Designing a minibinder for a Xanthomonadales polyketide cyclase/dehydrase/lipid transport protein

Target sequence: MQAIKLRYEAEHTFCAPAHAVAAVFHDLPSLARCTADVESFECLDAVTARWTLATQRDLGIVFQPRYCLRYSWETPRTLCWRTLPEDSATVAIDARVQFVDLSACRSRVCITEQVEFSLPVSLITAKIVKVMAHRQMLADMKEFLQRIDVIVVAQTMAEASR

Starting binder: MSAREAVREFLKELFKGREDIVDAILAVLSPDDSDELYALTLEQLREIRPSLERKTYDERIVVILELYFAGKRELQ

Modelled complex:
């Protein structure tokens, strides 16, 4: 077994104030709809959700991301999520999201995420998998933010029509 | 074309266009290493290509990296 630890950051500029973007992140089902390859998602309570993502099969490896996340708002502009310990968890996650106003109608959201998982691979293969996983997870995070932007645009337009 | 680029083209054929694997291998190999090292690596990989083609993708990765780093130690 080889432990793989990754850290990555992504940011996105929204045509909306920070509080409007943060409001989307309060709705956990919306986060699931913006996440690729979700097999199941279950809200356990207002701040806790269980995630199971699609099984990945590559390079002779079979891996299914499975974890339970606790979400906490440290301030109205800082959201954190972290894995809760459970026996079936396959990934440990720790993330911080900052919502920053750039102007009255523009904001920036920055996500920093750390993940750790173990795979039955050689030390050499682990180096390759780490590079591949880092690139894929960063790309997935950027796409997640783009999908959030779609929701933010839709909500902004709905509010303007009222 | 540089020897590093020639190695890239060889790996693309070996991994049937899986550019994600090829890019990961080249990221682990140093882009600043000499053209001589890449040329040596390419020569060695061409020599053992039939053996590599009989291996799984994860086995090919191990052989490629071992050849590269062995060559790097030898040229130092």
């Amino acid at each position: 077994m080889q432990a793989i630890k990754l850290r990555y950051e992504a940011e996105h500029t929204f045509c909306a104030p920070a509080h409007a973007v943060a409001a989307v992140f309060h709705d956990l089902p919306s986060l699931a709809r913006c996440t690729a390859d979700v097999e199941s998602f279950e809200c356990l309570d207002a701040v806790t959700a269980r995630w199971t993502l699609a099984t990945q099969r590559d390079l002779g490896i079979v891996f299914q991301p499975r974890y339970c996340l606790r979400y906490s708002w440290e301030t109205p502009r800082t959201l954190c999520w972290r894995t809760l310990p459970e026996d079936s968890a396959t990934v440990a996650i720790d993330a911080r999201v900052q919502f920053v106003d750039l102007s009255a109608c523009r904001s920036r959201v920055c996500i920093t995420e750390q993940v750790e998982f173990s795979l039955p691979v050689s030390l050499i293969t682990a180096k390759i998998v780490k590079v591949m996983a880092h690139r894929q997870m960063l790309a997935d995070m950027k796409e997640f933010l783009q999908r959030i932007d779609v929701i933010v645009v839709a909500q902004t337009m709905a509010e303007a029509s009222r | 074309m540089s020897a590093r680029e020639a190695v890239r083209e060889f790996l693309k054929e070996l991994f049937k266009g899986r550019e994600d694997i090829v890019d990961a291998i080249l990221a682990v190999l140093s882009p600043d290493d000499s053209d001589e090292l890449y040329a040596l690596t390419l020569e060695q990989l061409r020599e053992i290509r039939p053996s590599l083609e009989r291996k799984t993708y994860d086995e090919r990765i191990v052989v490629i990296l071992e050849l590269y780093f062995a060559g790097k130690r030898e040229l130092q």

Every structure and binding outcome here comes from computation, and none has been measured.

1. Relative to the starting design, is a mutant with Asp23 to Ser and Val62 to Ile a tighter or a looser binder? Much looser, by prediction. In the starting binder, Asp23 on helix 2 grazes the target's Arg135, and Val62 on helix 4 rests against the target's Ile124. The mutant has no reliable docked position. Serine gives up a negative charge near an arginine and isoleucine adds bulk at a contact, so either could be responsible. The starting design remains the current lead.

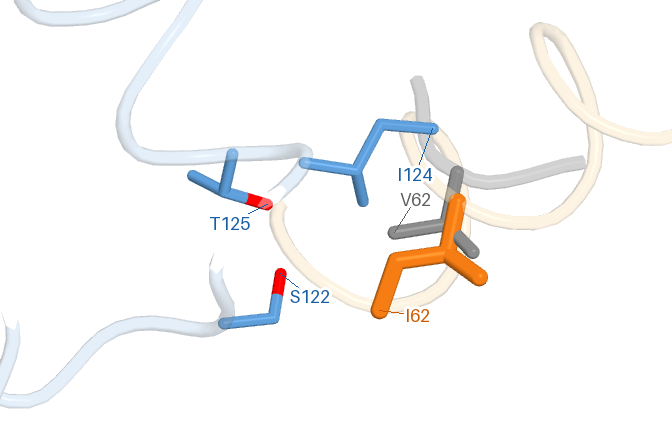
Val62 to Ile beside the target's Ser122, Ile124 and Thr125, with the old side chain gray, the new one orange and target residues blue. In every panel, a dashed line is a polar contact in that particular model; the text counts only contacts that most of the models share.

2. How does Ala27 to Pro alter the way the binder recognises the target? Predicted recognition is about the same. Ala27, on helix 2, lightly touches the target's Val131 and Arg135, and proline keeps only the touch on Arg135. The backbone of the binder's Asp23 gains a hydrogen bond to that arginine, and its Asp20 no longer sits close to the like-charged Asp58 of the target. These gains may offset proline's usual cost in a helix. The replacement is not kept.

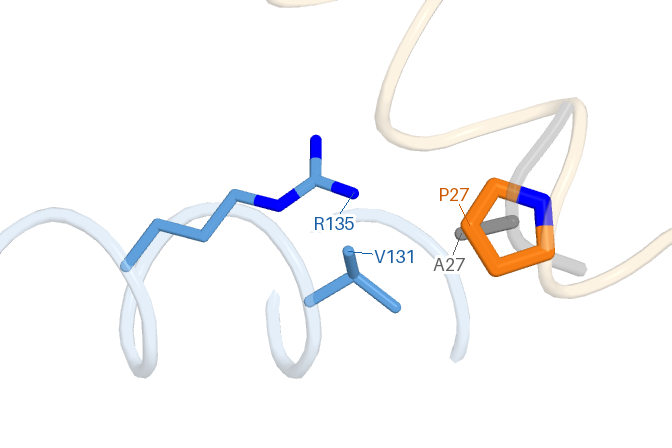
Ala27 to Pro, with the target's Val131 and Arg135.

3. Can we order Ile25 to Val together with Val62 to Tyr without worrying about losing binding? No, predicted binding drops sharply. In the current lead, Ile25 on helix 2 just reaches the target's Ile128, while Val62 meets its Ile124. With both replaced, the model cannot place the binder with confidence. A tyrosine ring may crowd the space valine fills, but this pair cannot separate that from the shortening at position 25. Both are dropped.

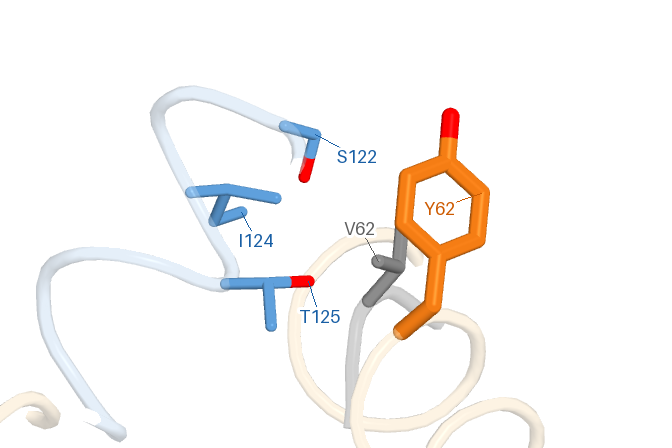
Val62 to Tyr, with the target's Ser122, Ile124 and Thr125.

4. Does Val28 to Trp make a tighter or a looser binder? A far looser one, the model predicts. Val28, on helix 2, nestles against the target's Lys127 and Ile128, and with tryptophan no convincing complex forms. The likely reason is size: a spot that suits a small branched side chain may have no room for an indole. Valine stays.

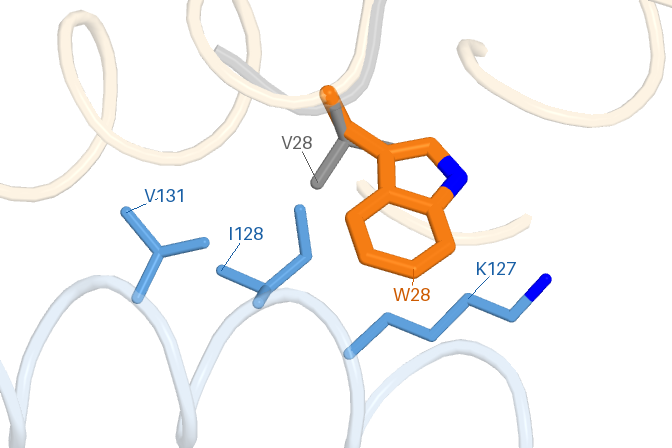
Val28 to Trp, laid onto the earlier design's pose, with the target's Lys127, Ile128 and Val131.

5. What does Ile25 to Val do to recognition on its own? Predicted recognition worsens. Yet valine sits more fully against the target's Ile128 than isoleucine did, and the binder's Asp23 now leans on the target's Arg135, so the contacts do not explain the loss. Perhaps the smaller side chain supports the binder's own core less well. We keep isoleucine, and since this loss is milder than in mutant 3, Tyr62 probably added harm there.

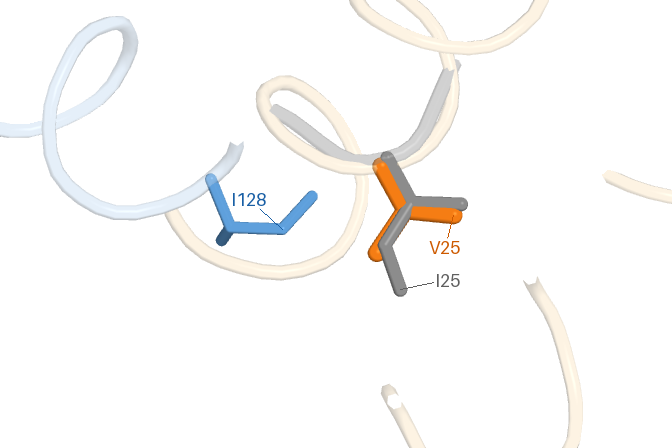
Ile25 to Val, with the target's Ile128.

6. Can we order Ser34 to Pro without putting binding at risk? Yes, binding is predicted to improve greatly. Position 34 lies in a binder loop, and neither serine nor proline makes lasting contact with the target, so the interface offers no explanation. Proline restricts the backbone, and it may steady the loop in a way that helps hold the binding helices in place. This mutant becomes the current lead.

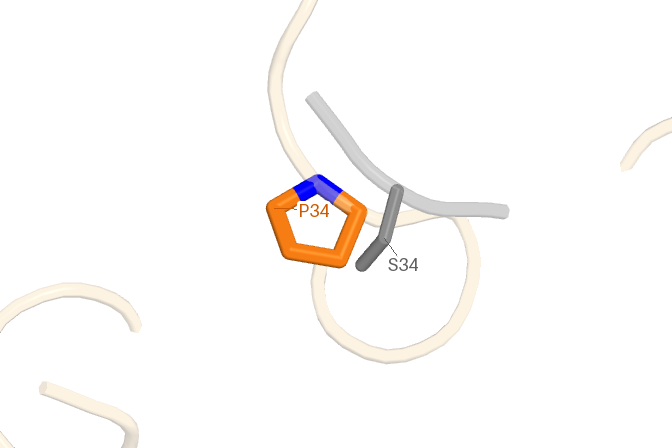
Ser34 to Pro, with no target residue near enough to be drawn.

7. Against the new lead, is Val28 to Leu with Tyr57 to Asp tighter or looser? Far looser, in the prediction. Leucine keeps valine's contacts with the target's Lys127 and Ile128 and also reaches Val131. On helix 4, aspartate brushes the target's Leu59 much as tyrosine did. The contacts show no obvious loss. Leucine may fit awkwardly, or a negative charge may be unwelcome beside a greasy residue that follows the target's Asp58. We cannot tell which, and neither is kept.

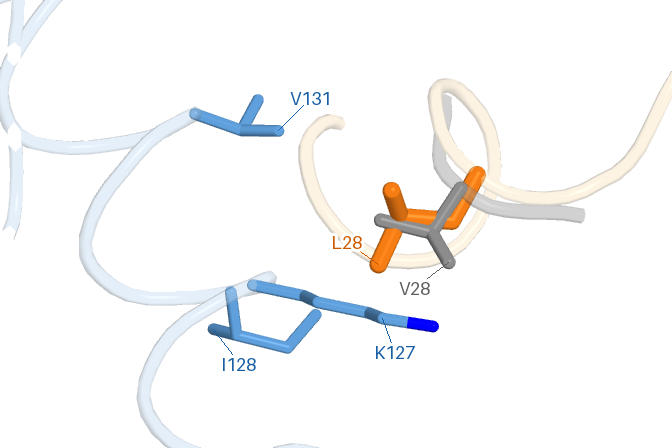
Val28 to Leu, with the target's Lys127, Ile128 and Val131.

8. How does Leu14 to Asn affect recognition? Computed recognition is essentially unchanged. This position on helix 1 has no persistent contact with the target before or after. Trading a hydrophobic side chain for a polar one could matter to the fold, but no clear cost shows here. The current lead stands.

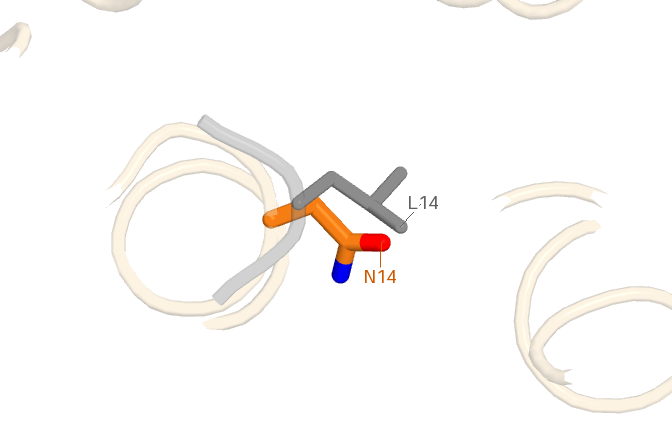
Leu14 to Asn, with no target residue within drawing range.

9. Is Glu66 to Asn safe to order? Yes, predicted binding holds about steady. Glu66, on helix 4, lies against the target's Ile124. The shorter asparagine only skims it, while the binder's Val62 picks up contact with the same isoleucine. The negative charge therefore seems dispensable, and the neighbour may make up for the lost reach. With no clear gain, glutamate stays.

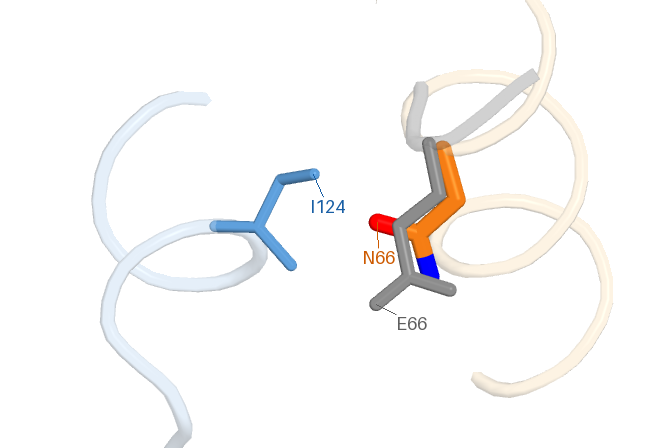
Glu66 to Asn, with the target's Ile124.

10. Is the Ile21 to Trp mutant tighter or looser than the current lead? It is predicted to be much looser. Ile21, early in helix 2, presses against the target's Met132, a natural pairing of hydrophobic side chains. The mutant yields no trustworthy binding arrangement. Tryptophan is hydrophobic too, so its bulk and flat shape are the likelier problem. Isoleucine is retained.

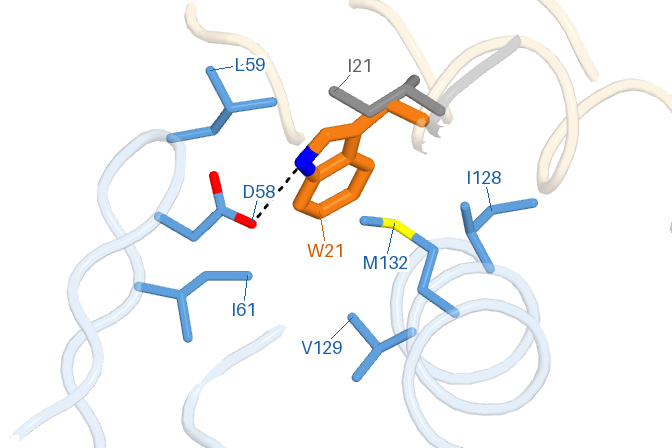
Ile21 to Trp, with the target's Asp58, Leu59, Ile61, Ile128, Val129 and Met132.

11. How do Ile25 to Phe and Val28 to Trp together change recognition? Predicted recognition deteriorates badly. In the current lead both positions bear on the target's Ile128, and Val28 also meets its Lys127. With the two rings, the binder's placement becomes uncertain. Trp28 alone had the same effect in mutant 4 and could account for all of this, so we learn little about Phe25. The pair is set aside.

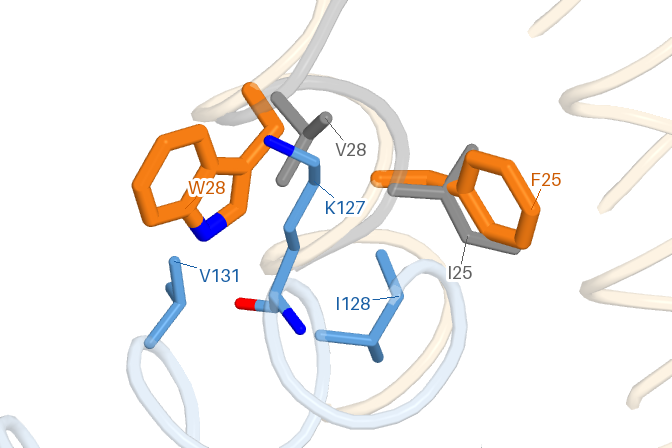
Val28 to Trp and Ile25 to Phe, laid onto the earlier design's pose, with the target's Lys127, Ile128 and Val131.

12. Could we order Asp20 to Trp and count on keeping binding? No, binding is expected to fall steeply. Asp20, at the start of helix 2, sits near the target's Asp58, so removing its charge might seem helpful. But the model finds no dependable way to dock the mutant. Tryptophan may be too large here, or aspartate may be stabilising the helix's first turn, as it often does. Asp20 remains.

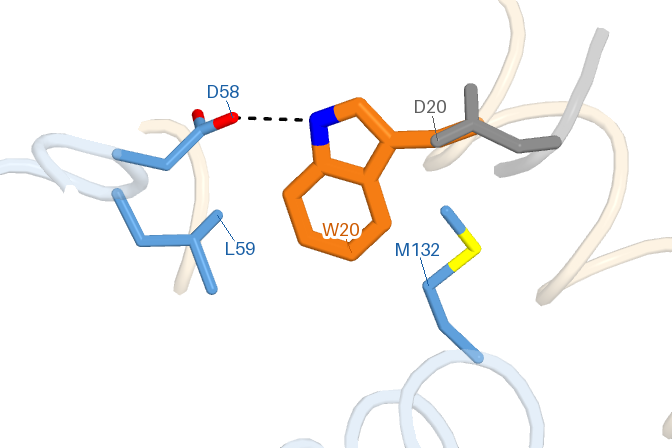
Asp20 to Trp, with the target's Asp58, Leu59 and Met132.

13. Does Ile61 to Val tighten or loosen binding? Neither; predicted affinity roughly matches the current lead. The binder's Ile61, on helix 4, spans the target's Leu59 and Ile128. Valine, one carbon smaller, lets go of Leu59 but keeps Ile128, which suggests that the reach to Leu59 is not essential. The lead keeps its isoleucine.

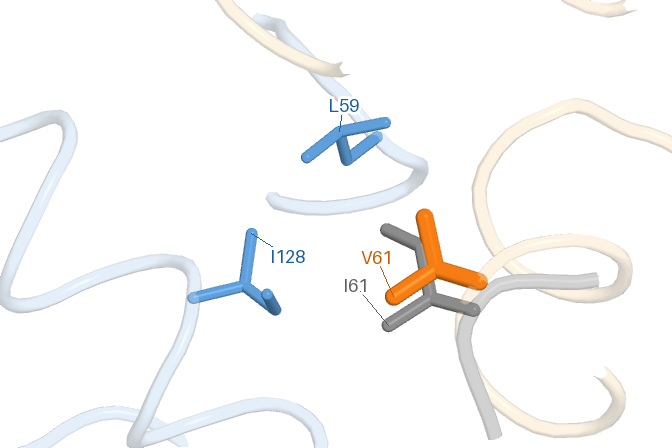
Ile61 to Val, with the target's Leu59 and Ile128.

14. What happens to recognition with Leu65 to Ser? It becomes far worse in the model. Leu65, on helix 4, covers the target's Ile124 and Ile128, whereas serine reaches only Ile124. Elsewhere, the binder's Ile21 and Tyr57 take up contact with the target's Leu59 as Ile61 loses it, and Ala24 meets Ile128. This shuffle does not compensate, probably because a small polar side chain leaves a gap over a hydrophobic patch. Leucine stays.

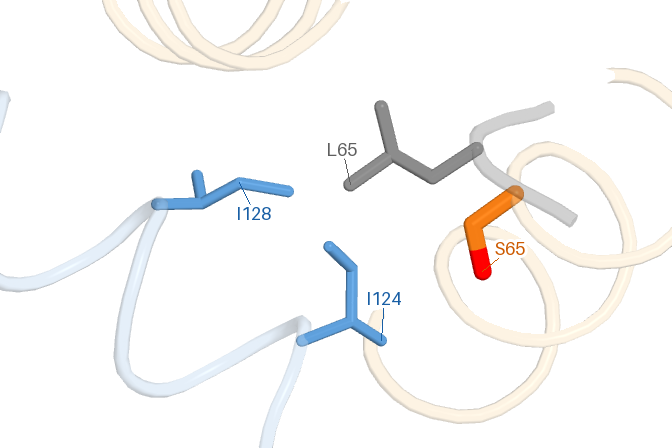
Leu65 to Ser, with the target's Ile124 and Ile128.

15. Can we order Glu66 to Arg without fear of losing binding? No, a large drop is predicted. Arginine only grazes the target's Ile124, where glutamate lay against it. Asparagine loosened that contact too without clear penalty, so this alone is a poor explanation. Arginine's length or positive charge is more suspect, since the target's Lys127 lies one helical turn from Ile124. The replacement is discarded.

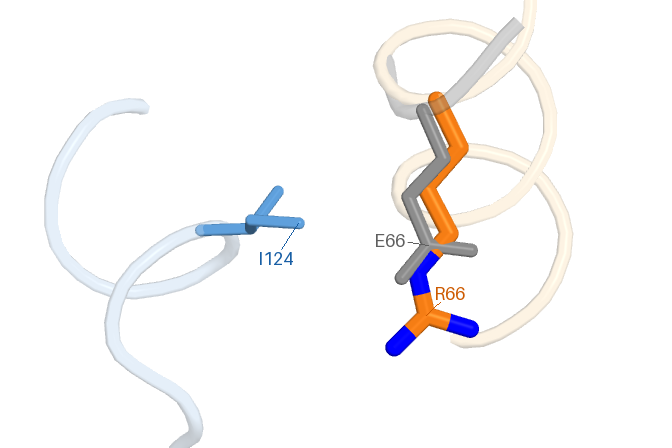
Glu66 to Arg, with the target's Ile124.

16. Is a mutant with Ile25 to Phe and Ala27 to Glu tighter or looser? Tighter, by prediction. Phenylalanine keeps position 25 against the target's Ile128. Glutamate preserves alanine's contact with the target's Val131 and adds a salt bridge to Arg135, which the binder's Asp23 now bridges as well. The binder's Ala24 shifts from Met132 to Ile128, and Val62 gains contact with Ile124. Pairing acids with the arginine is a plausible source of the gain, but neither replacement was tried alone, so the credit belongs to the pair. Both enter the current lead.

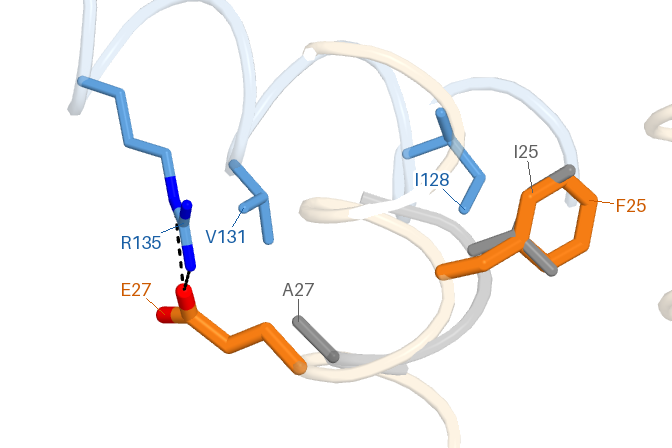
Ala27 to Glu and Ile25 to Phe, with the target's Ile128, Val131 and Arg135.

17. How does Phe69 to Tyr alter recognition? Modelled recognition stays about level. Phe69, on helix 4, lies against the target's Lys127. Tyrosine keeps that contact and also meets Ile124. Either ring can rest along the hydrocarbon part of a lysine, and the added hydroxyl seems to bring little. Phenylalanine is kept.

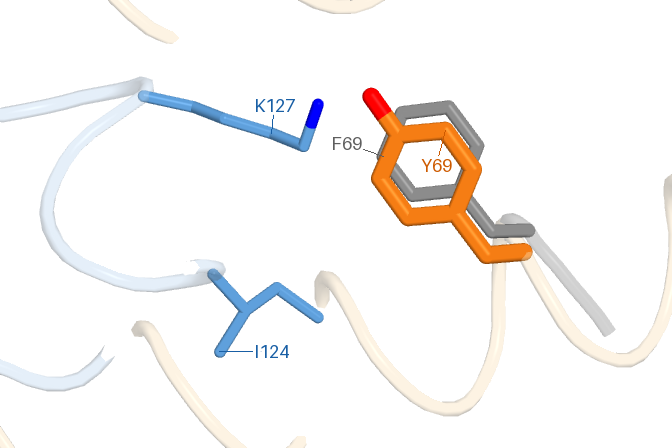
Phe69 to Tyr, with the target's Ile124 and Lys127.

The best design overall is mutant 16, which carries Ser34 to Pro, Ile25 to Phe and Ala27 to Glu. It is predicted to bind far better than the starting design, with a confidently modelled interface.

Final binder: MSAREAVREFLKELFKGREDIVDAFLEVLSPDDPDELYALTLEQLREIRPSLERKTYDERIVVILELYFAGKRELQ

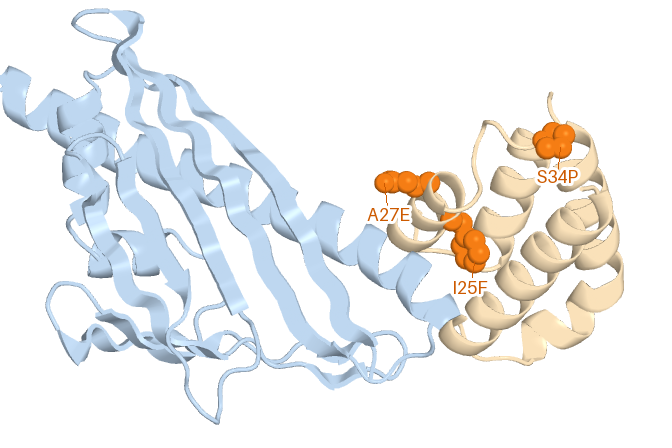
The whole final complex, with the target pale blue, the binder pale orange and the side chains that differ from the start as orange spheres.

So what does this target want from a binder? The predictions favor a close-fitting hydrophobic face, built from helices 2 and 4, over the target's helical Ile124, Ile128, Val131 and Met132 and its loop residue Leu59. On the binder, that means compact hydrophobic side chains at Ile21, Ala24, Val28 and Val62, and one of leucine's size at 65. Position 61 accepts isoleucine or valine, and position 69 takes phenylalanine or tyrosine against the target's Lys127.

Around that face, the favored design pairs opposite charges: the binder's Asp23 and Glu27 with the target's Arg135, and its Arg18 with the target's Asp58. Glu27 and Phe25 are supported as a pair. Away from the interface, the predictions strongly favor proline at 34.

They argue against tryptophan at 20, 21 or 28, valine at 25, serine at 65 and arginine at 66. Ser23, Leu28, Asp57, Ile62 and Tyr62 also deserve caution, although each appears only in a double mutant and cannot be blamed alone.